Reshaping a Minibinder for a DUF6504 Domain

The surface covered by the binder is a strand and its adjoining loop on a DUF6504 domain-containing protein from a Bacillota bacterium. Tryptophans and charged residues lie side by side along it. The binder has 84 residues, and each step alters the template, meaning the best design so far. All structures and binding outcomes here are computed, not measured.

Target sequence: MKVRQRQIEVLLDQQGEPASFSWPGQREVVAEIIDKWWEGGRWWAGEGEMIVYRLLTRRGGLYEIHFHSGEGTWWLDRVFD

Starting binder: MEFVQSATVDGIDAEVWAADEGAELVFALRNRNTGVELITVRWDAARLDEPPSRRISSAGERLRGHVADLRRIFESALREYLAR

The predicted pose of the binder on its target:
């Protein structure tokens, strides 16, 4: 099931990586960063990039979130069934 | 994917591999020694004159700022691939 992109709050660990995140009424604690990558659509022009994380949470959920470097905002992209 | 050409960027010996996925032409930059994918770019096959999108894996993190070199490498690879 795909979730419409939704802005979220993310708390970072001491290394600057996601430690927990929330969206209305729910907080998830990160157990493991499964994968991390960078995406850019207009990178020839030096436009901002997204930092994408695939996360396993302590409750056993799998999520994808991203940081939009140009806006300074975090977004939930996908919740895996 | 098929091999297109060798390249060096930031002291890393790499290879460019390509695939035609129909709607997109996909090029992957791989570490020659380990085979690990560093970067993938995707051109819309109908708009090859527009810049491709880019995805950089964790293994390719140090290459994020090498825009000019990467542009040159992938443009060269596209040109070579299309000439076949």
């Amino acid at each position: 099931m795909k979730v419409r992109q939704r802005q979220i709050e993310v708390l970072l660990d001491q290394q600057g990586e996601p430690a927990s995140f929330s969206w209305p009424g729910q907080r998830e604690v990160v157990a493991e960063i499964i994968d991390k990558w960078w995406e850019g659509g207009r990178w020839w022009a030096g436009e901002g990039e997204m930092i994408v994380y695939r996360l396993l949470t302590r409750r056993g959920g799998l999520y994808e979130i991203h940081f939009h470097s140009g806006e300074g905002t975090w977004w939930l992209d996908r919740v895996f069934d | 994917m098929e091999f297109v050409q060798s390249a060096t960027v930031d002291g890393i010996d790499a290879e460019v591999w390509a695939a035609d996925e129909g709607a997109e032409l996909v090029f992957a930059l791989r570490n020659r020694n380990t085979g690990v994918e560093l970067i993938t770019v995707r051109w819309d096959a109908a708009r090859l004159d527009e810049p491709p999108s880019r995805r950089i894996s964790s293994a390719g993190e140090r290459l994020r700022g090498h825009v000019a070199d990467l542009r040159r490498i992938f443009e060269s690879a596209l040109r070579e691939y299309l000439a076949r």

At the outset, the binder's fifth strand and its flanking loops run along the target, forming backbone hydrogen bonds with the target's Lys36, Trp38 and Gly40. The binder's first helix lies against the target's Trp43 and Trp44. Every substitution below is in the binder.

The binder with Arg55→Tyr is predicted to bind less avidly than the template. Both side chains extend from the fifth strand to rest on the target's Trp37 and Glu39, so the contacts alone do not explain the loss. Arginine's positive charge may suit an indole ring and a neighboring carboxylate better than a neutral phenol does. The template keeps Arg55.

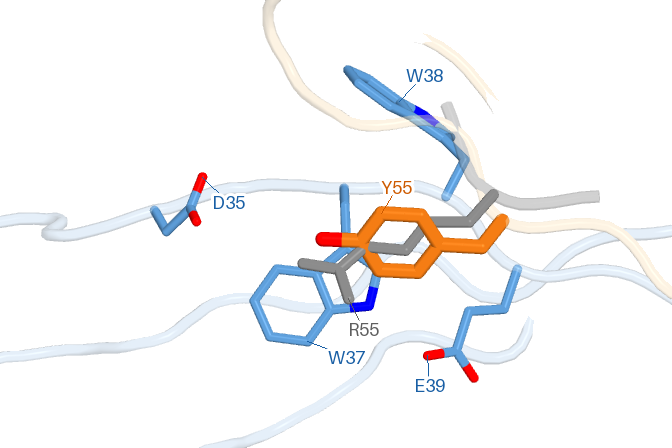
Arg55→Tyr near target Asp35, Trp37, Trp38 and Glu39, with the old side chain gray, the new one orange and the target's residues blue. These views use one predicted model apiece and draw its polar contacts as dashes; the text goes by what most predictions agree on, which may be fewer bonds.

If the binder acquires Ala23→Ser/Glu75→Asn, the complex is expected to be more stable. Loop position 23 has no lasting target contact in either form, while the shorter Asn75 in the helix only grazes the target's Trp44, on which glutamate rested. The binder's Ile39 now meets target Trp43, and its Pro51 reaches target Arg42 and Ala45. Target Trp43 loses a hydrogen bond from the binder's Pro52 and contact with its Val67. Neither substitution can be credited separately, and both enter the template.

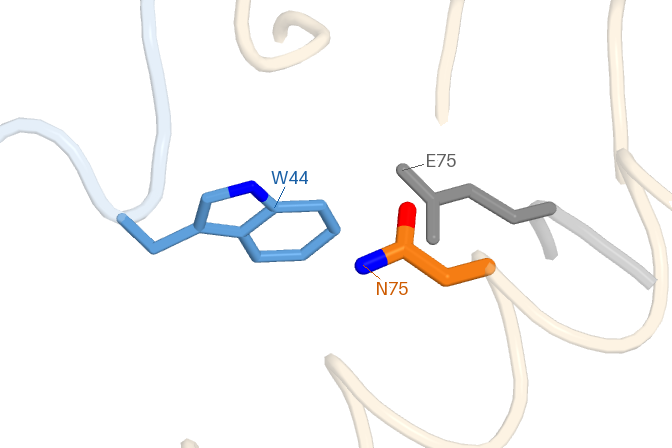
Glu75→Asn beside target Trp44.

With Pro51→Asn in place, the binder is predicted to fall far below the template. This loop proline lies against the target's Arg42, Trp44 and Ala45. Asparagine gives up Ala45 and adds a hydrogen bond to Trp44, but the binder shifts: its Ile39 and Val41 leave target Trp43, and its Pro52 loses a backbone bond to target Arg42. The rigid ring probably positions the loop in a way that a new hydrogen bond cannot replace.

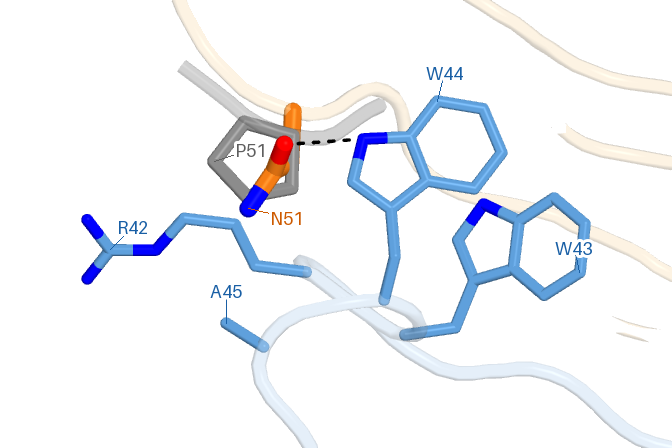
Pro51→Asn with target Arg42, Trp43, Trp44 and Ala45.

The binder carrying Ile56→Asn should, by prediction, bind far less avidly. In the fifth strand, Ile56 both covers the target's Trp38 and hydrogen-bonds to its backbone; with asparagine, no reliable bound arrangement emerges. A branched hydrocarbon favors strand geometry and fits an aromatic face, and a polar side chain probably serves both purposes poorly.

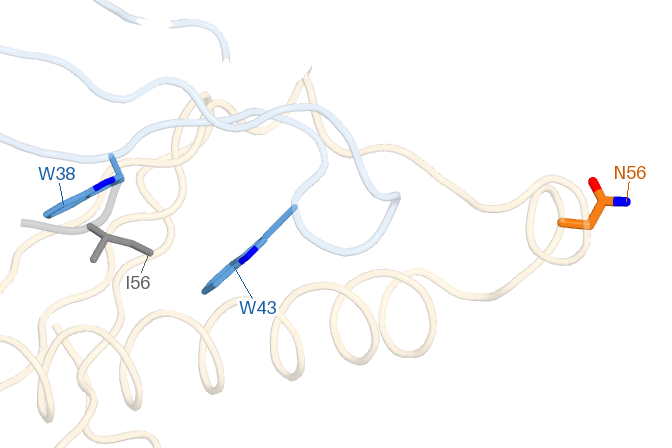
Ile56→Asn, laid onto the earlier design's pose, with target Trp38 and Trp43.

Given Glu61→Tyr, the modeled complex is much less stable. Tyrosine touches the target's Trp38 from the same loop as glutamate did, but the binder's Ile56 and Arg64 lose their hold on that ring, and its Pro51 leaves target Ala45. A new hydrogen bond from the binder's Ser58 to the backbone of target Lys36 does not compensate. The substitution seems to disturb the cluster around Trp38.

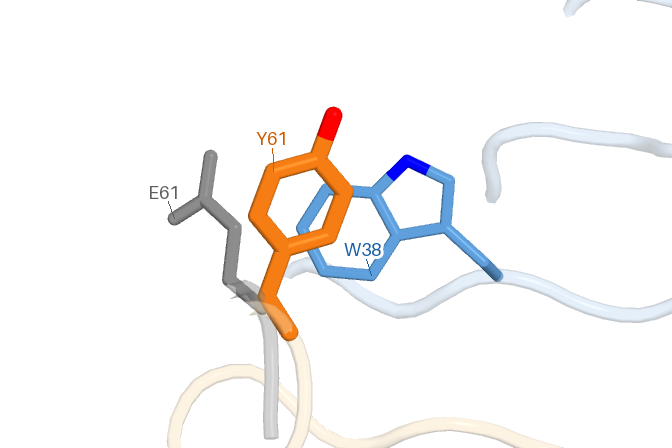
Glu61→Tyr beside target Trp38.

With Arg55→Thr, the binder is predicted to underperform the template by a wide margin. Where arginine spanned the target's Trp37 and Glu39, threonine yields no trustworthy model of the complex. Tyrosine retained those contacts at a smaller cost, which suggests that reach matters here as well as charge.

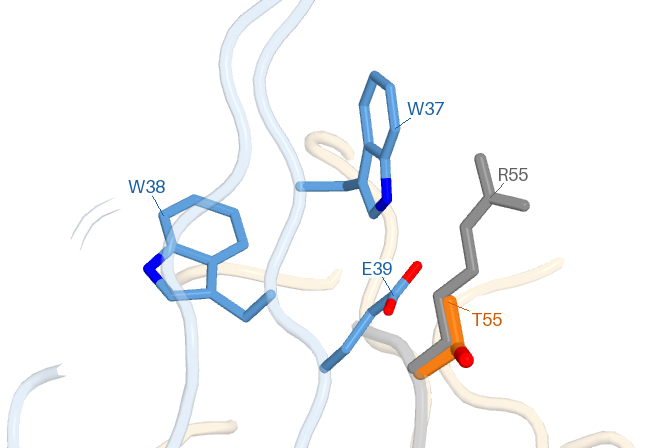
Arg55→Thr with target Trp37, Trp38 and Glu39.

The binder with Ser53→Arg/Ile56→Arg is expected to bind far less avidly. Ser53, in the fifth strand, merely brushes the target's Gly40, Gly41 and Arg42, whereas Ile56 sits on target Trp38. The variant cannot be placed on the target with confidence. The two effects are inseparable, although the result agrees with the earlier hint that position 56 needs a nonpolar residue.

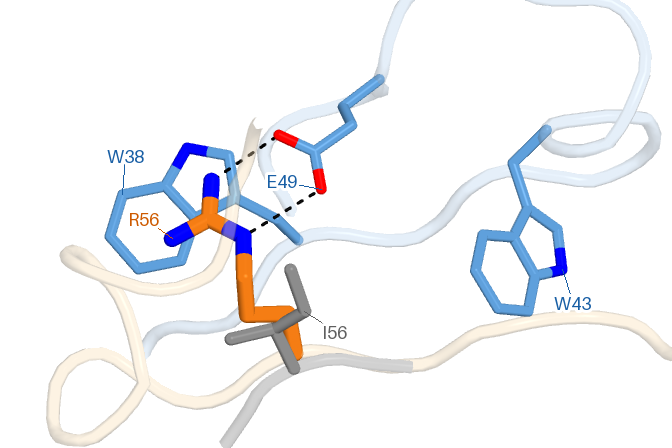
Ile56→Arg with target Trp38, Trp43 and Glu49.

Once the binder acquires Pro52→Gln, the computed stability of the complex drops sharply. The template's loop proline lies on the target's Trp44 and makes backbone hydrogen bonds to target Arg42 and Trp43. Glutamine only skims target Gly41 and Arg42, and the binder's Pro51 loses target Arg42 and Ala45. Proline's restricted geometry likely holds the backbone where those bonds can form.

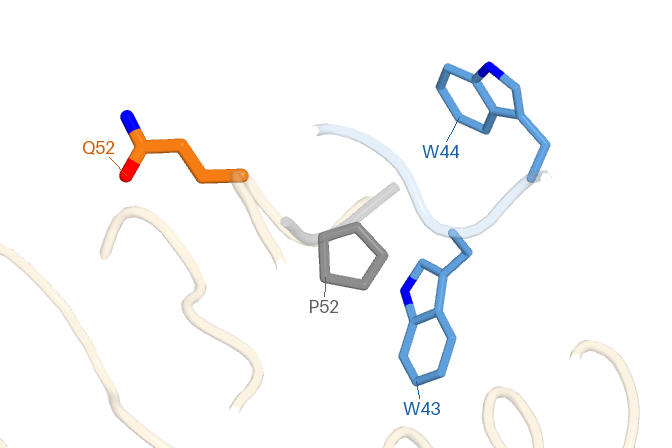
Pro52→Gln near target Trp43 and Trp44.

With Ser57→Met/Phe74→Leu in place, the binder trails the template in predicted binding. Loop position 57 scarcely touches the target either way, and leucine in the helix still meets target Trp43, as phenylalanine did. The binder's Ser58 gains a hydrogen bond to target Lys36 and its Asn75 settles on target Trp44, while its Pro51 leaves target Ala45. Losing an aromatic partner for Trp43 may be the cost, but the pair does not isolate it. Neither is kept.

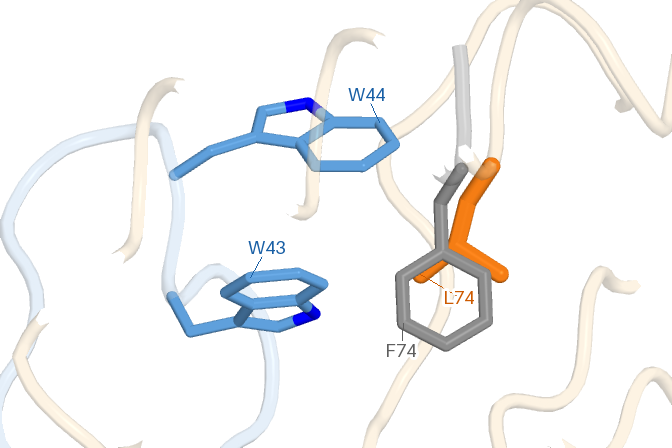
Phe74→Leu with target Trp43 and Trp44.

The binder bearing Glu61→Ile is predicted to bind much less avidly. Glutamate lay against the target's Trp38, but the isoleucine variant finds no dependable binding position. Since tyrosine also fared badly, greater hydrophobicity is not enough beside this ring. Glutamate's flexibility or charge may help organize the binder's loop.

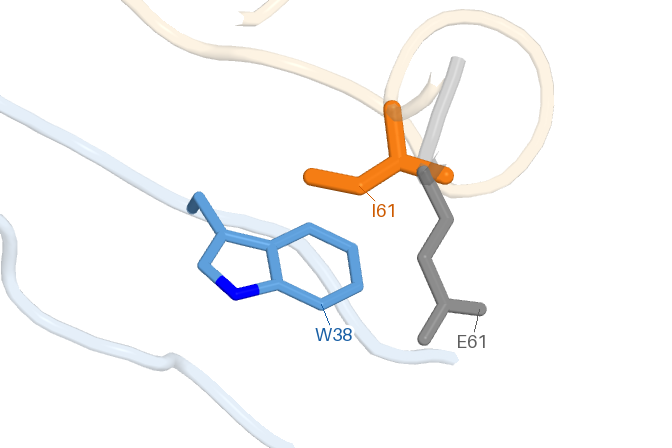
Glu61→Ile beside target Trp38.

Assuming the binder acquires Arg54→Tyr, the complex is predicted to be more stable. Tyrosine preserves this strand position's backbone bond to the target's Gly40 and its packing on target Gly40 and Trp43, and adds contact with target Glu39. A hydrogen bond replaces the salt bridge to target Glu49, and the binder's Pro51 slips off target Ala45. The flat ring plausibly fits the space left by glycine while its hydroxyl still satisfies the carboxylate. Tyr54 joins the template.

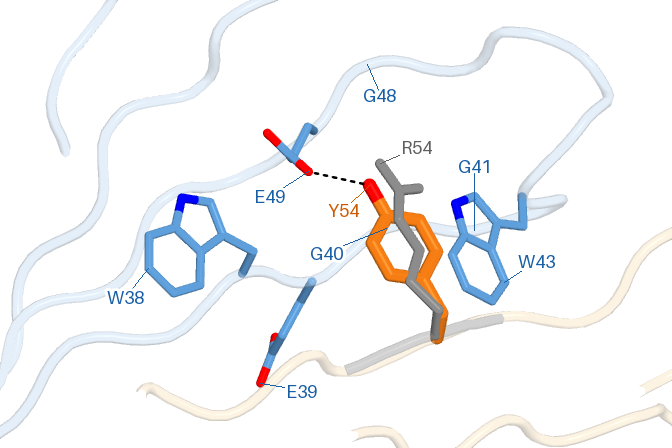
Arg54→Tyr with target Trp38, Glu39, Gly40, Gly41, Trp43, Gly48 and Glu49.

With Arg71→Ala, the binder is expected to underperform the new template. This helix position still touches the target's Trp44, and the binder's Ser58 gains a hydrogen bond to target Asp35. A methyl group, however, presumably offers the indole much less than arginine's long, charged side chain does.

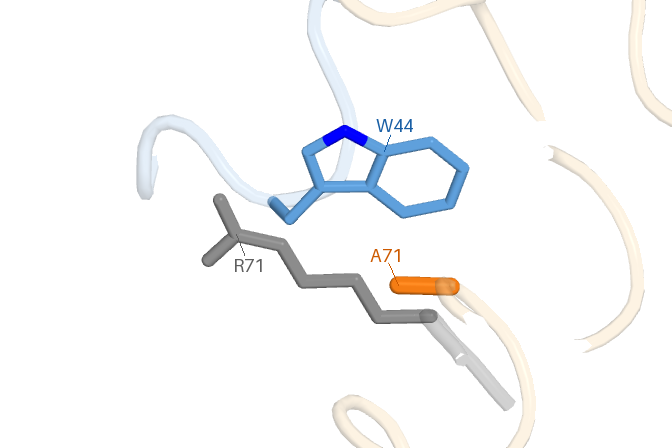
Arg71→Ala beside target Trp44.

The binder with Ser57→Trp is predicted to bind about as avidly as the template. Despite its bulk, tryptophan, like serine, only brushes the target's Lys36, Trp37 and Trp38. A salt bridge from binder Glu50 to target Arg42 and a hydrogen bond from binder Ser58 to target Asp35 appear without net benefit. Position 57 seems peripheral, and serine stays.

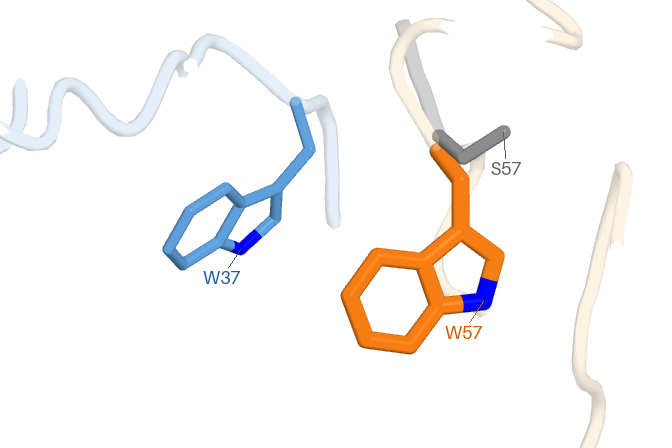
Ser57→Trp near target Trp37.

If the binder takes on Arg71→Ile, the modeled complex is less stable. Isoleucine maintains the contact with target Trp44, so the loss is not evident from the contacts. Taken with the alanine result, it suggests that the ring prefers arginine's length or a cation–π attraction to a simple hydrocarbon.

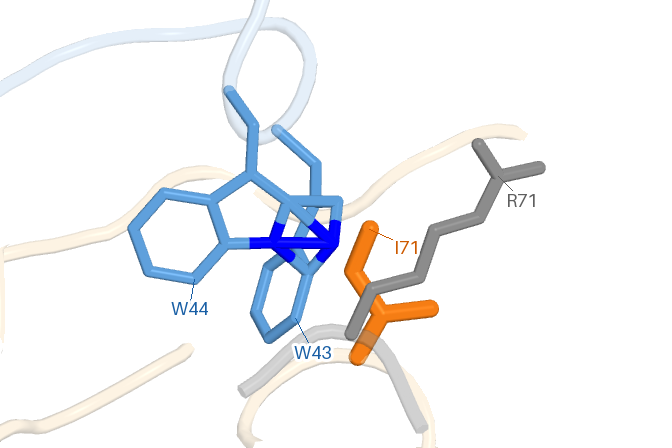
Arg71→Ile with target Trp43 and Trp44.

With Val41→Gln/Glu50→Val in place, predicted binding falls far short of the template's. Val41, in the fourth strand, rested on the target's Trp43, and loop residue Glu50 grazed target Arg42; neither replacement holds a contact. The binder's Ile39 also leaves target Trp43, and the binder's own Trp43 and Pro51 leave target Trp44. New contacts through binder Tyr54 and Ile56 do not make up for this. Glutamine may disrupt the nonpolar lining around the tryptophans, though its partner substitution could also contribute.

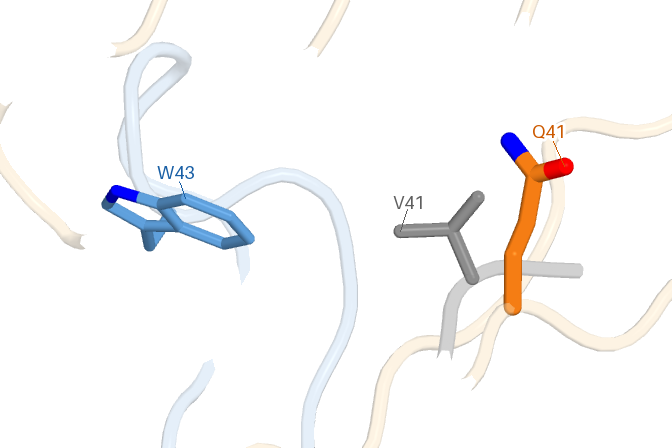
Val41→Gln near target Trp43.

The binder with Tyr54→Trp/Arg64→Leu is expected to bind less avidly than the template. Tryptophan extends the packing to target Trp38 and Glu49 and gains a hydrogen bond to the backbone of target Gly40, but forfeits the one to Glu49. Leucine, in a loop, stays on target Trp38 but cannot form arginine's salt bridge to Glu49. That carboxylate thus loses both polar partners, a plausible cause that cannot be assigned to either substitution alone.

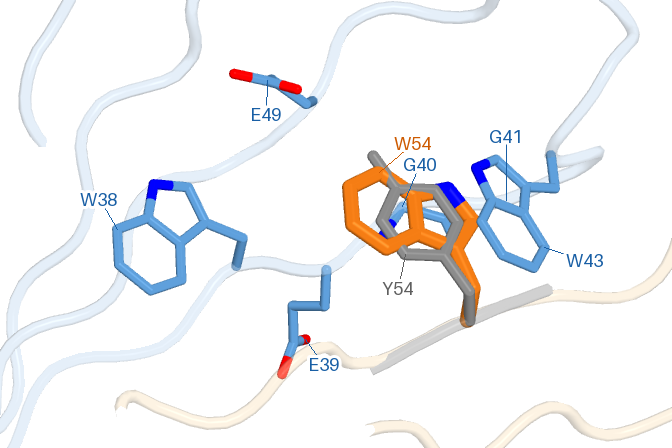
Tyr54→Trp with target Trp38, Glu39, Gly40, Gly41, Trp43 and Glu49.

The best design overall carries Ala23→Ser/Arg54→Tyr/Glu75→Asn. It is predicted to bind far better than the starting binder, and its interface is modeled with confidence.

Final binder: MEFVQSATVDGIDAEVWAADEGSELVFALRNRNTGVELITVRWDAARLDEPPSYRISSAGERLRGHVADLRRIFNSALREYLAR

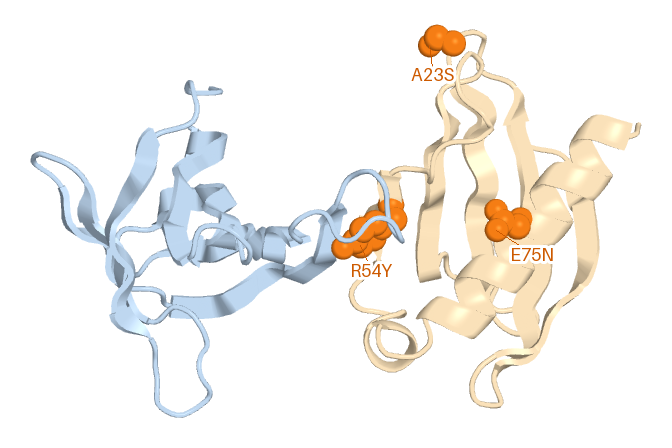
The whole final complex, with the target pale blue, the binder pale orange and the side chains that differ from the start as orange spheres.

For this target, the predictions favor a binder whose backbone pairs with the exposed strand and loop, through positions 52, 54, 56 and 58, while its side chains enclose the tryptophans. Target Trp38 is best served by the binder's nonpolar Ile56, flanked by Glu61 and Arg64. Target Trp43 sits among the binder's Ile39, Val41, Tyr54, Leu70 and Phe74, and target Trp44 among the binder's Trp43, its rigid Pro51 and Pro52, and Arg71. Long, positive side chains are preferred at binder positions 55 and 71, facing target Trp37 and Trp44 respectively. Target Glu49 appears to want polar partners, supplied by the binder's Tyr54 and Arg64.

The predictions disfavor replacing either proline, making position 56 polar, or exchanging the charged residues at 55, 61 and 71 for neutral ones simply because they face aromatic rings. Added bulk at position 57 brings no computed gain.